Sigma-70 is the subunit that lets bacterial RNA polymerase recognise promoters, and the target here was a sigma-70 protein from Lichenihabitantaceae, possibly only one domain of it. Its site posed a mixed chemical problem. Greasy side chains (Leu13, Ala14, Leu110, Leu121, Val125, Leu156) lay among many arginines (Arg21, Arg22, Arg25, Arg105, Arg153), so a binder had to bury hydrophobic surface without bringing positive charge up against positive charge.

Target, RNA polymerase subunit sigma-70: METIRDIGYRDELARFTPNLRRYARALVRNHSSEAADELVQTTLTRALGGDQARRGARLLVWLVSILTGLHREQVRDIGAEQKLGFGGGESPTVGSSSSWKSARRDPALLSSIPLEYREALLLVVLENMSYAQVAECLGLSVTTVGTRVARARDYLAKAQAGWSSDKPLSATQGKAARTPAPYLRVVK

The binder was a small helical protein of 89 residues. Helix 1 and the long helix 4 supplied most of its contacts.

Starting binder: DDERRRLFRRLFRALRLLFRLYDFDEDEIRDLRRAFRNYRRNGDIDEFLSELRAILTSDAMSFFFYLFELLFGADEDEAESRARLFDRR

Nothing was measured in a laboratory: the structures were computed, and each effect was called from how a structure prediction model rated the modelled interface.

The first mutant carried two substitutions, Arg20 to Gly and Glu78 to Gln. Together they were predicted to be severely damaging. In the starting design, the side chain of Arg20, in helix 1, hydrogen-bonded to the target's Asn128 and to the backbone of its Val125, while Glu78, in helix 4, rested against Pro18. The mutant could not be placed reliably, so its own contacts are unknown. Glycine has no side chain to replace those hydrogen bonds, which may have contributed. The starting design remained the current lead.

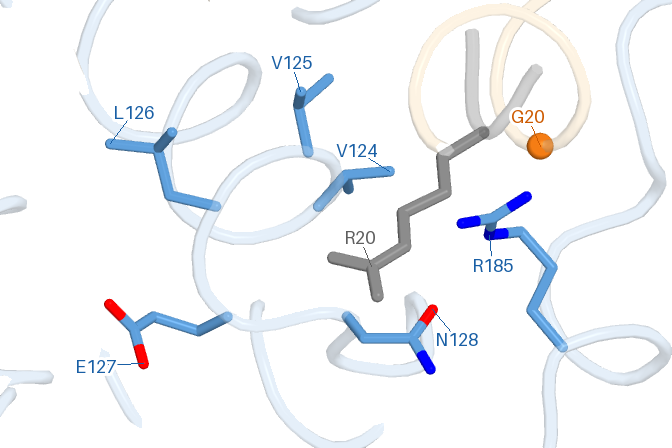
Close-up of Arg20 to Gly laid onto the earlier design's pose, with the old side chain gray, the new one orange and target residues, including Val125 and Asn128, blue. Only one of the repeated predictions is pictured each time, with dashes for its possible hydrogen bonds; a bond that most other predictions lack is treated as absent in the text.

The next mutant had a single substitution in helix 4, Phe65 to Arg, and it was predicted to be harmful. Phe65 had lain against the target's Trp100 and Ala103. Arg65 instead sat near the target's Arg105, and the whole binder adopted a different pose. Two positive charges repel, so this was probably a poor exchange for an aromatic contact. The lead did not change.

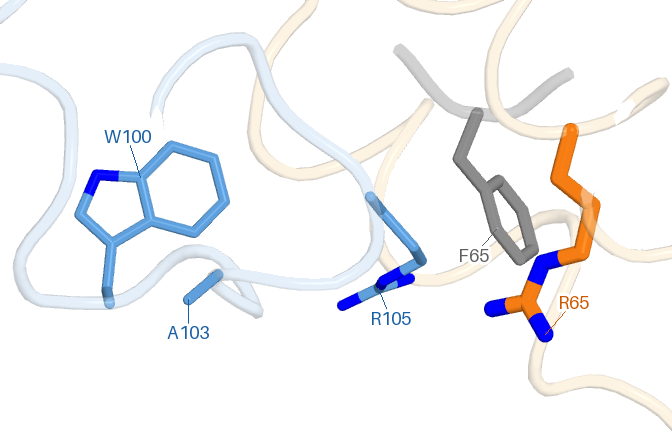
Close-up of Phe65 to Arg, with Trp100, Ala103 and Arg105 of the target.

Four substitutions came next: Arg20 to Leu, Asp59 to Leu, Ser62 to Pro and Glu69 to Asp. The set was predicted to be highly damaging, and the model settled on no dependable pose. Besides the Arg20 hydrogen bonds, the lead had Asp59 against Leu156 and Ala157, Ser62 hydrogen-bonded to Gln160, and Glu69 beside Arg105. Leucine's side chain cannot hydrogen-bond as Arg20's did, a plausible part of the loss, but the four effects cannot be separated. The starting design was kept.

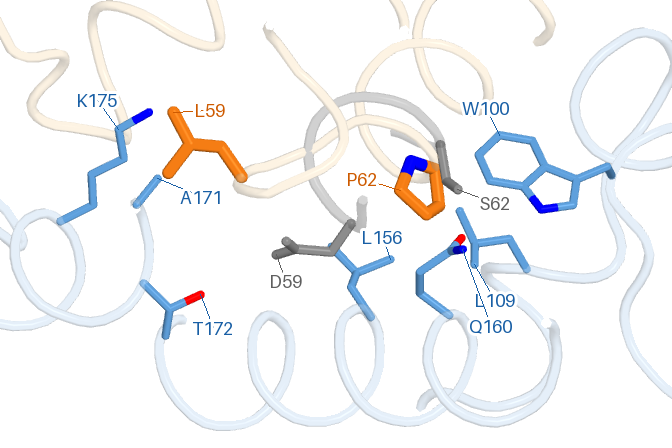
Close-up of Asp59 to Leu and Ser62 to Pro laid onto the earlier design's pose, with target residues including Leu156 and Gln160.

Another helix 4 mutant combined Ser58 to Phe, Tyr66 to Leu, Ser81 to Gln and Phe86 to Leu. It was predicted to be damaging, though less drastically than the previous set. In the lead, Ser58 only grazed Gln160, Tyr66 touched His31 and Leu110, Ser81 hydrogen-bonded to Arg21, and Phe86 covered Leu13 and Ala14. The new contacts could not be read with confidence. Leucine is smaller than either aromatic residue it replaced and may have covered less surface. The lead stood.

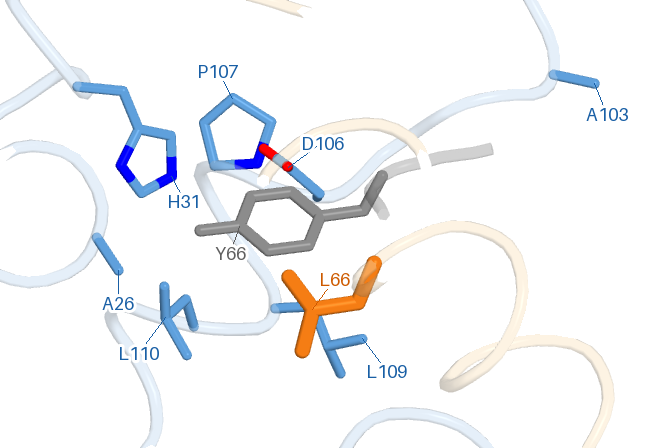
Close-up of Tyr66 to Leu, with target residues including His31 and Leu110.

Tyr66 to Trp was then made alone, and it was predicted to be tolerated, with no real change. Trp66 kept the contacts with the target's His31 and Leu110 and added Asp106. The pose shifted, however, and contacts from Glu78 to Pro18, Leu85 to Gln41 and Phe86 to Ala14 disappeared. One large aromatic had replaced another, and the gains and losses may simply have balanced. The substitution was not carried forward.

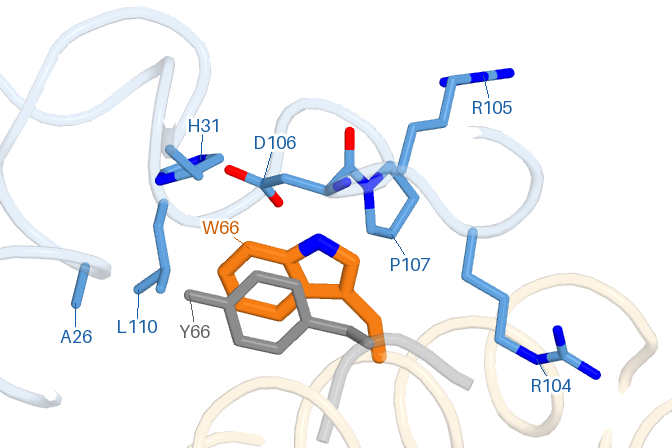
Close-up of Tyr66 to Trp, with target residues including His31, Asp106 and Leu110.

The following mutant, again built on the starting design, had four substitutions in helix 4: Tyr66 to Glu, Glu78 to Gln, Ser81 to Phe and Leu85 to His. Together they were predicted to be advantageous, and the binder took up a different pose. Glu66 hydrogen-bonded to His31 and to the backbone of Leu109. Gln78 stayed against Pro18 and gained a hydrogen bond to Arg21. Phe81 gave up the serine's hydrogen bond to Arg21 but lay across Thr17, Arg21, Asp37, Val40 and Leu44. His85 made only faint contact with Arg10 and Gln41. The much larger surface of Phe81 is a reasonable partial explanation, but no single substitution was isolated. All four entered the current lead.

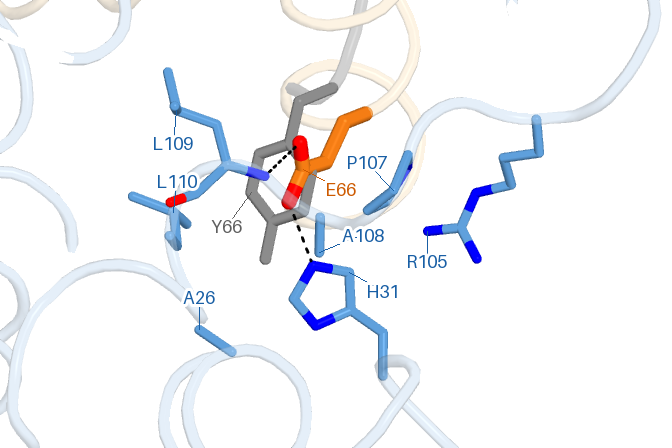
Close-up of Tyr66 to Glu, with target residues including His31, Ala108 and Leu109.

On this new lead, Phe86 to Glu, near the end of helix 4, was predicted to be harmful. Phe86 had been nestled among Arg10, Leu13, Ala14, Thr17 and Leu44 of the target, with a backbone hydrogen bond to Arg10. Glu86 held no lasting contact. The pose shifted; Arg20 gained a hydrogen bond to Asn128, while Thr57 lost its contact with Asp166. A charged side chain is a poor substitute for an aromatic one beside leucines, which probably explains the drop. Phe86 stayed.

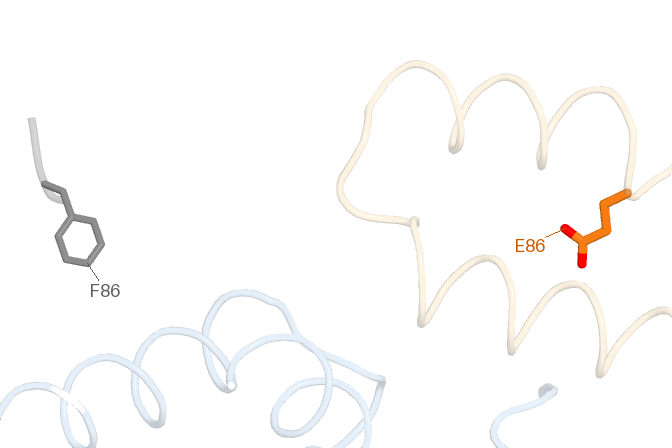
Close-up of Phe86 to Glu, the old binder laid onto the new pose, with no target residue near enough to be drawn.

Next came Leu21 to Tyr, Thr57 to Arg, Ser62 to Lys and Leu71 to Trp in one mutant. The combination was predicted to be severely harmful, with no trustworthy placement. In the lead, Leu21 of helix 1 sat against Leu121, Val125 and Leu156, Thr57 met Asp166 and Lys167, and Leu71 touched Leu126; Ser62 had no steady partner. Tyrosine and tryptophan are bulkier than the leucines they replaced and may not have fitted, although the blame cannot be assigned. The lead was unchanged.

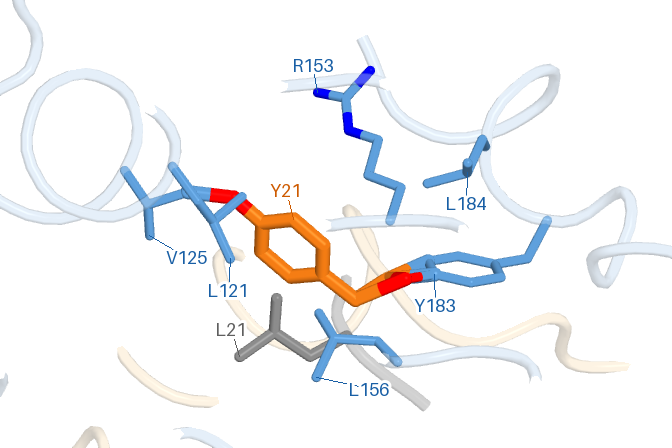
Close-up of Leu21 to Tyr, with target residues including Leu121, Val125 and Leu156.

Two glycines followed, Arg20 to Gly and Asp23 to Gly, and the pair was predicted to be damaging. By now Arg20 lay against Val125 and made a backbone hydrogen bond to Arg153, while Asp23 made a backbone hydrogen bond to Gln160 and touched Arg178. Gly20 only skimmed Arg153, Ala181 and Tyr183, and Gly23 touched nothing steadily. As the pose shifted, Leu21 left Leu121 and the binder's Glu28 lost its salt bridge with Lys167. The missing side chains probably mattered, but their shares are unknown. Neither glycine was kept.

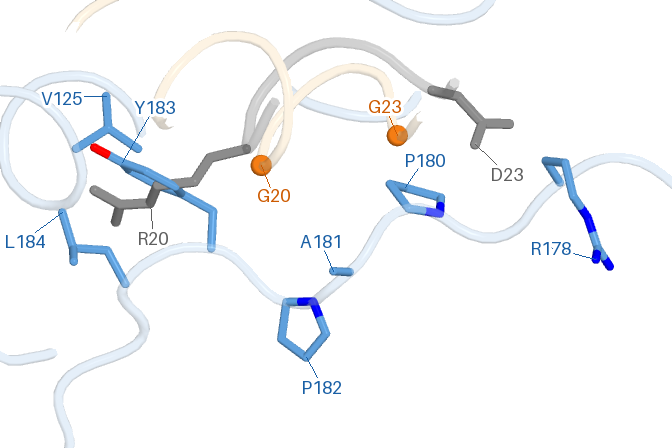
Close-up of Arg20 to Gly and Asp23 to Gly, with target residues including Val125, Arg178 and Tyr183.

Another mutant joined Leu56 to Pro, Asp59 to Ser, Glu69 to Asp and Asp77 to Ala. These substitutions were predicted to be, as a group, profoundly damaging, and no pose could be relied on. The lead had Glu69 in a salt bridge with Arg25, Asp77 in another with Arg21, and Asp59 against Trp163, while Leu56 only brushed Pro168. Alanine cannot pair with an arginine's charge, so losing the acid at 77 may have hurt. Nothing was carried forward.

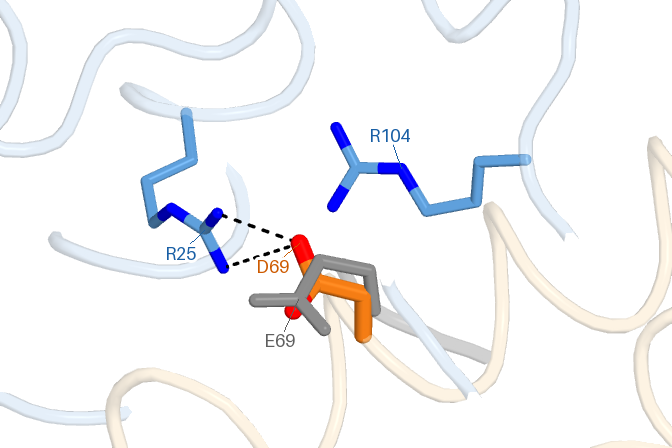
Close-up of Glu69 to Asp, with Arg25 and Arg104 of the target.

Leu17 to Glu, Ala60 to Asp, Ser62 to Asn and His85 to Arg were then combined. The outcome was predicted to be strongly harmful, again without a dependable placement. Leu17, in helix 1, had rested on Val125, and Ala60 on Trp163; Ser62 had no steady contact, and His85 only a light one with Arg10 and Gln41. A charged Glu17 would suit greasy Val125 badly, one possible cause among four. The lead held.

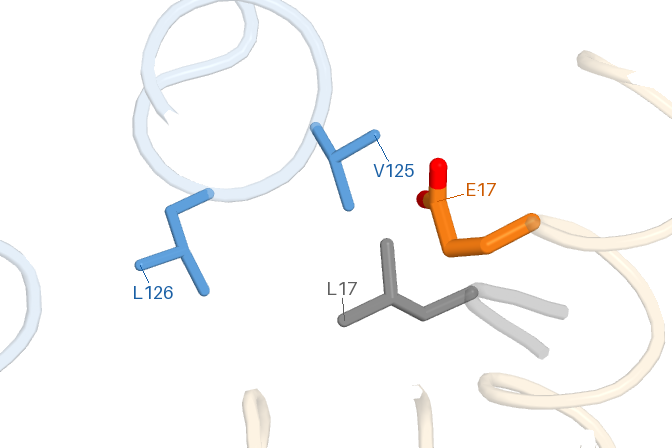
Close-up of Leu17 to Glu, with Val125 and Leu126 of the target.

A double mutant paired Arg20 to Val with Glu69 to Trp, and it was predicted to be severely damaging. The lost contacts were those of Arg20 with Val125 and Arg153, and the salt bridge and backbone hydrogen bond of Glu69 with Arg25. What replaced them could not be modelled confidently. Tryptophan carries no negative charge to offer Arg25, a likely handicap, but the two substitutions were never separated. Both were dropped.

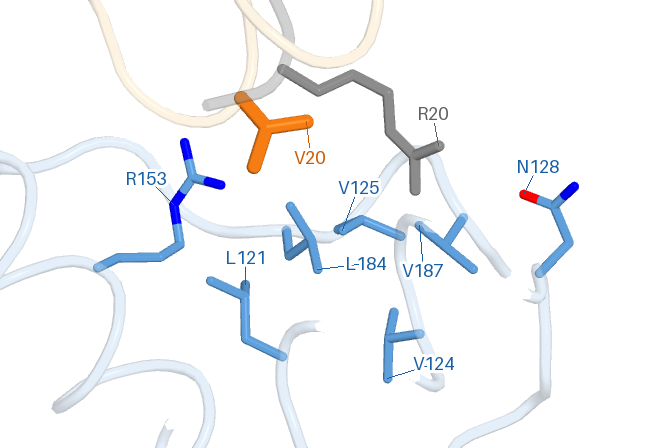
Close-up of Arg20 to Val laid onto the earlier design's pose, with target residues including Val125, Asn128 and Arg153.

Ala74 to Val, a single substitution in helix 4, was predicted to be helpful. Ala74 had scarcely reached the target's Arg21 and Arg25; Val74 lay against both and made a backbone hydrogen bond to Arg21. The pose shifted too, moving the binder's Arg13 away from Arg22 but costing the backbone hydrogen bond from Glu69 to Arg25. Valine's extra bulk probably filled space that alanine left open. Val74 joined the current lead.

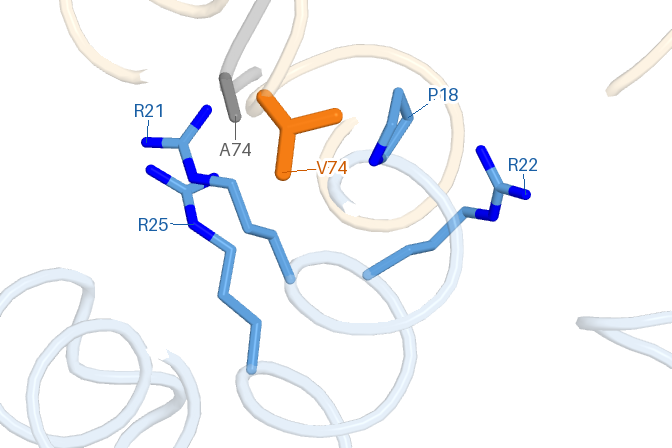
Close-up of Ala74 to Val, with Pro18, Arg21, Arg22 and Arg25 of the target.

Leu17 to Thr and Phe65 to Arg were next introduced together, and the pair was predicted to be highly damaging. Thr17 still touched Val125. Phe65, which had only lightly met Trp100 and Arg104 in this lead, became an arginine with no steady contact, and Phe86 lost its backbone hydrogen bond to Arg10. Arg65 had also fared badly alone in the starting design, so a positive charge in this arginine-rich area is again a fair suspect, though Thr17 may have added to the harm. The lead stayed put.

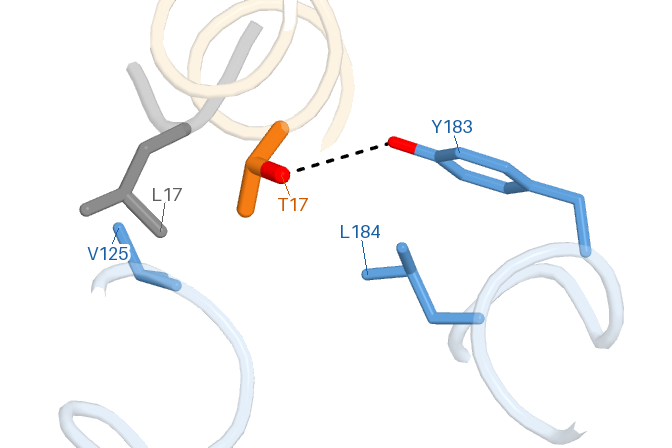
Close-up of Leu17 to Thr, the old binder laid onto the new pose, with Val125, Tyr183 and Leu184 of the target.

Arg10 to Asn and Leu70 to Ile formed the next mutant, which was predicted to be advantageous. Residue 10, in helix 1, met no target residue before or after, and Ile70 kept leucine's contacts with Arg25, Ala26 and His31. Elsewhere, Leu17 reached Leu126 and Arg20 regained its hydrogen bond to the backbone of Val125, while Asp23 lost its backbone hydrogen bond to Gln160. The contacts at the two changed positions do not explain the gain. Both substitutions entered the lead.

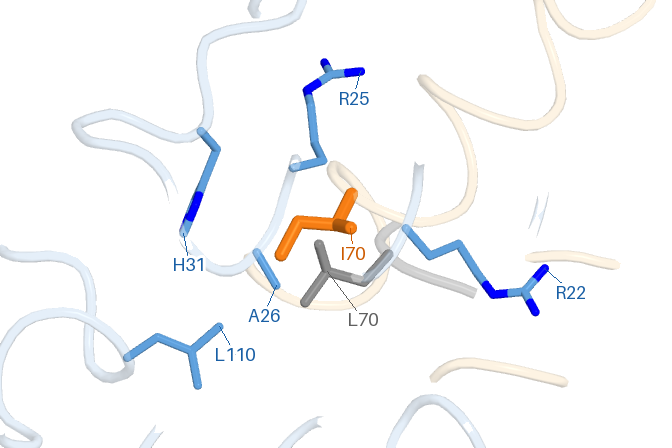
Close-up of Leu70 to Ile, with target residues including Arg25, Ala26 and His31.

Ser58 to Pro, at the start of helix 4, was predicted to be harmless, leaving the design about level with the lead. Neither serine nor proline had a steady target contact, although the pose shifted. A position that faces no partner plausibly has little to lose. Ser58 was retained.

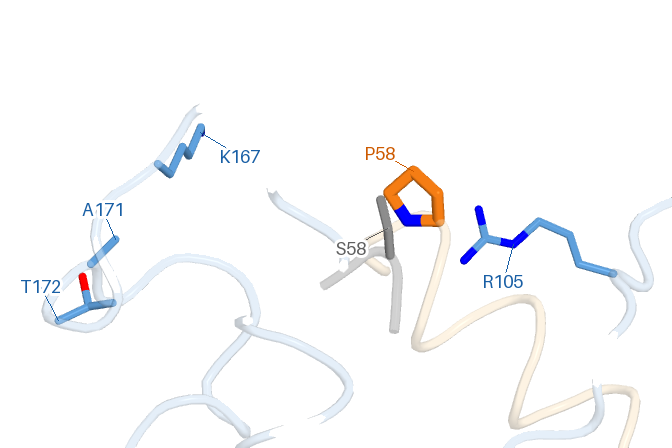
Close-up of Ser58 to Pro, with Arg105, Lys167, Ala171 and Thr172 of the target.

Arg53 to Thr, in helix 3, was likewise predicted to be tolerated, with no meaningful difference. Arg53 had touched nothing steadily, and Thr53 made only slight contact with the target's Thr172 after a shift in pose. So small a contact probably counted for little. The lead kept Arg53.

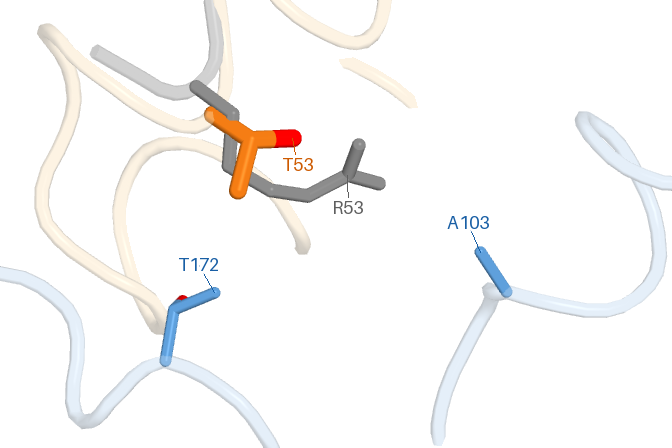
Close-up of Arg53 to Thr, with Ala103 and Thr172 of the target.

Leu21 to Ile was then combined with Ser58 to Pro, and the pair was predicted to be harmless, about equal to the lead. Ile21 kept its contact with Val125 and its backbone hydrogen bond to Arg153 but lost Leu121 and Leu156; Glu66 also lost Leu109. Pro58 again met nothing. Isoleucine is as greasy as leucine and of similar size, which may be why the change cost so little. Neither substitution was adopted.

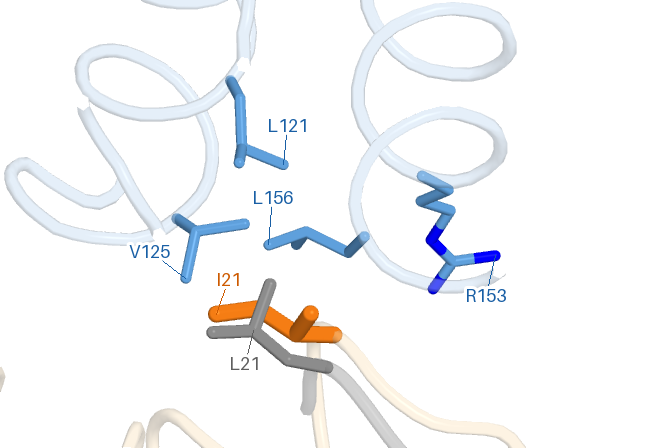
Close-up of Leu21 to Ile, with Leu121, Val125, Arg153 and Leu156 of the target.

The best design was therefore the lead set by Arg10 to Asn and Leu70 to Ile. It differed from the start by those two substitutions plus Tyr66 to Glu, Ala74 to Val, Glu78 to Gln, Ser81 to Phe and Leu85 to His. It was predicted to be far better than the starting design, with a confidently modelled interface.

Best design: DDERRRLFRNLFRALRLLFRLYDFDEDEIRDLRRAFRNYRRNGDIDEFLSELRAILTSDAMSFFFELFEILFGVDEDQAEFRARHFDRR

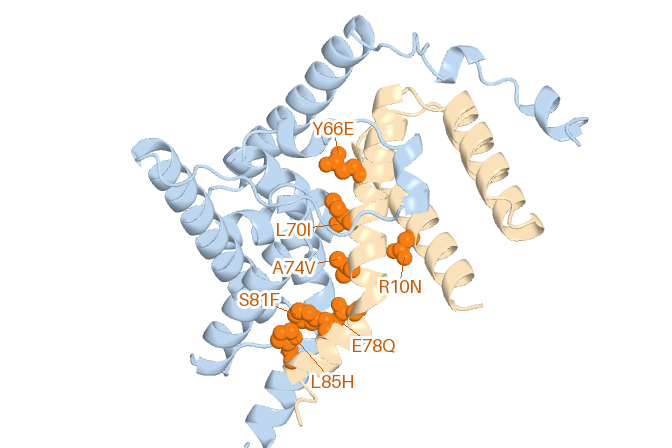
The whole final complex, target pale blue and binder pale orange, with the side chains that differ from the start shown as orange spheres.

For this target, the predictions favored a binder that met greasy patches with greasy or aromatic side chains and arginines with acids or neutral polar groups. In helix 1, position 20 appeared to want arginine, which reached Val125, Asn128 and Arg153; glycine, leucine and valine all appeared in losing mutants, though always with companions. Positions 17 and 21 suited leucine against Val125 and its neighbors. Isoleucine at 21 was tolerated alongside Pro58, whereas glutamate or threonine at 17 and tyrosine at 21 occurred only in failed combinations.

In helix 4, position 86 called for a large aromatic beside Leu13, Ala14 and Leu44: glutamate was harmful by itself, and leucine was part of a losing set. Position 65 favored phenylalanine near Trp100, and arginine there was best avoided. Valine at 74 had the clearest support of any gain, since it was tested alone. Phenylalanine at 81, glutamate at 66 and glutamine at 78 made sensible contacts in the best design, but they arrived together, so their separate worth is unproven. Acids at 69 and 77 formed salt bridges with Arg104 and Arg21; replacing them coincided with large losses, again only in groups, and even aspartate at 69 was among those failures. Positions 53 and 58 had little steady contact and seemed freer to vary. The main things to avoid were added positive charge near the target's arginines, charge against its leucines, and the loss of Arg20.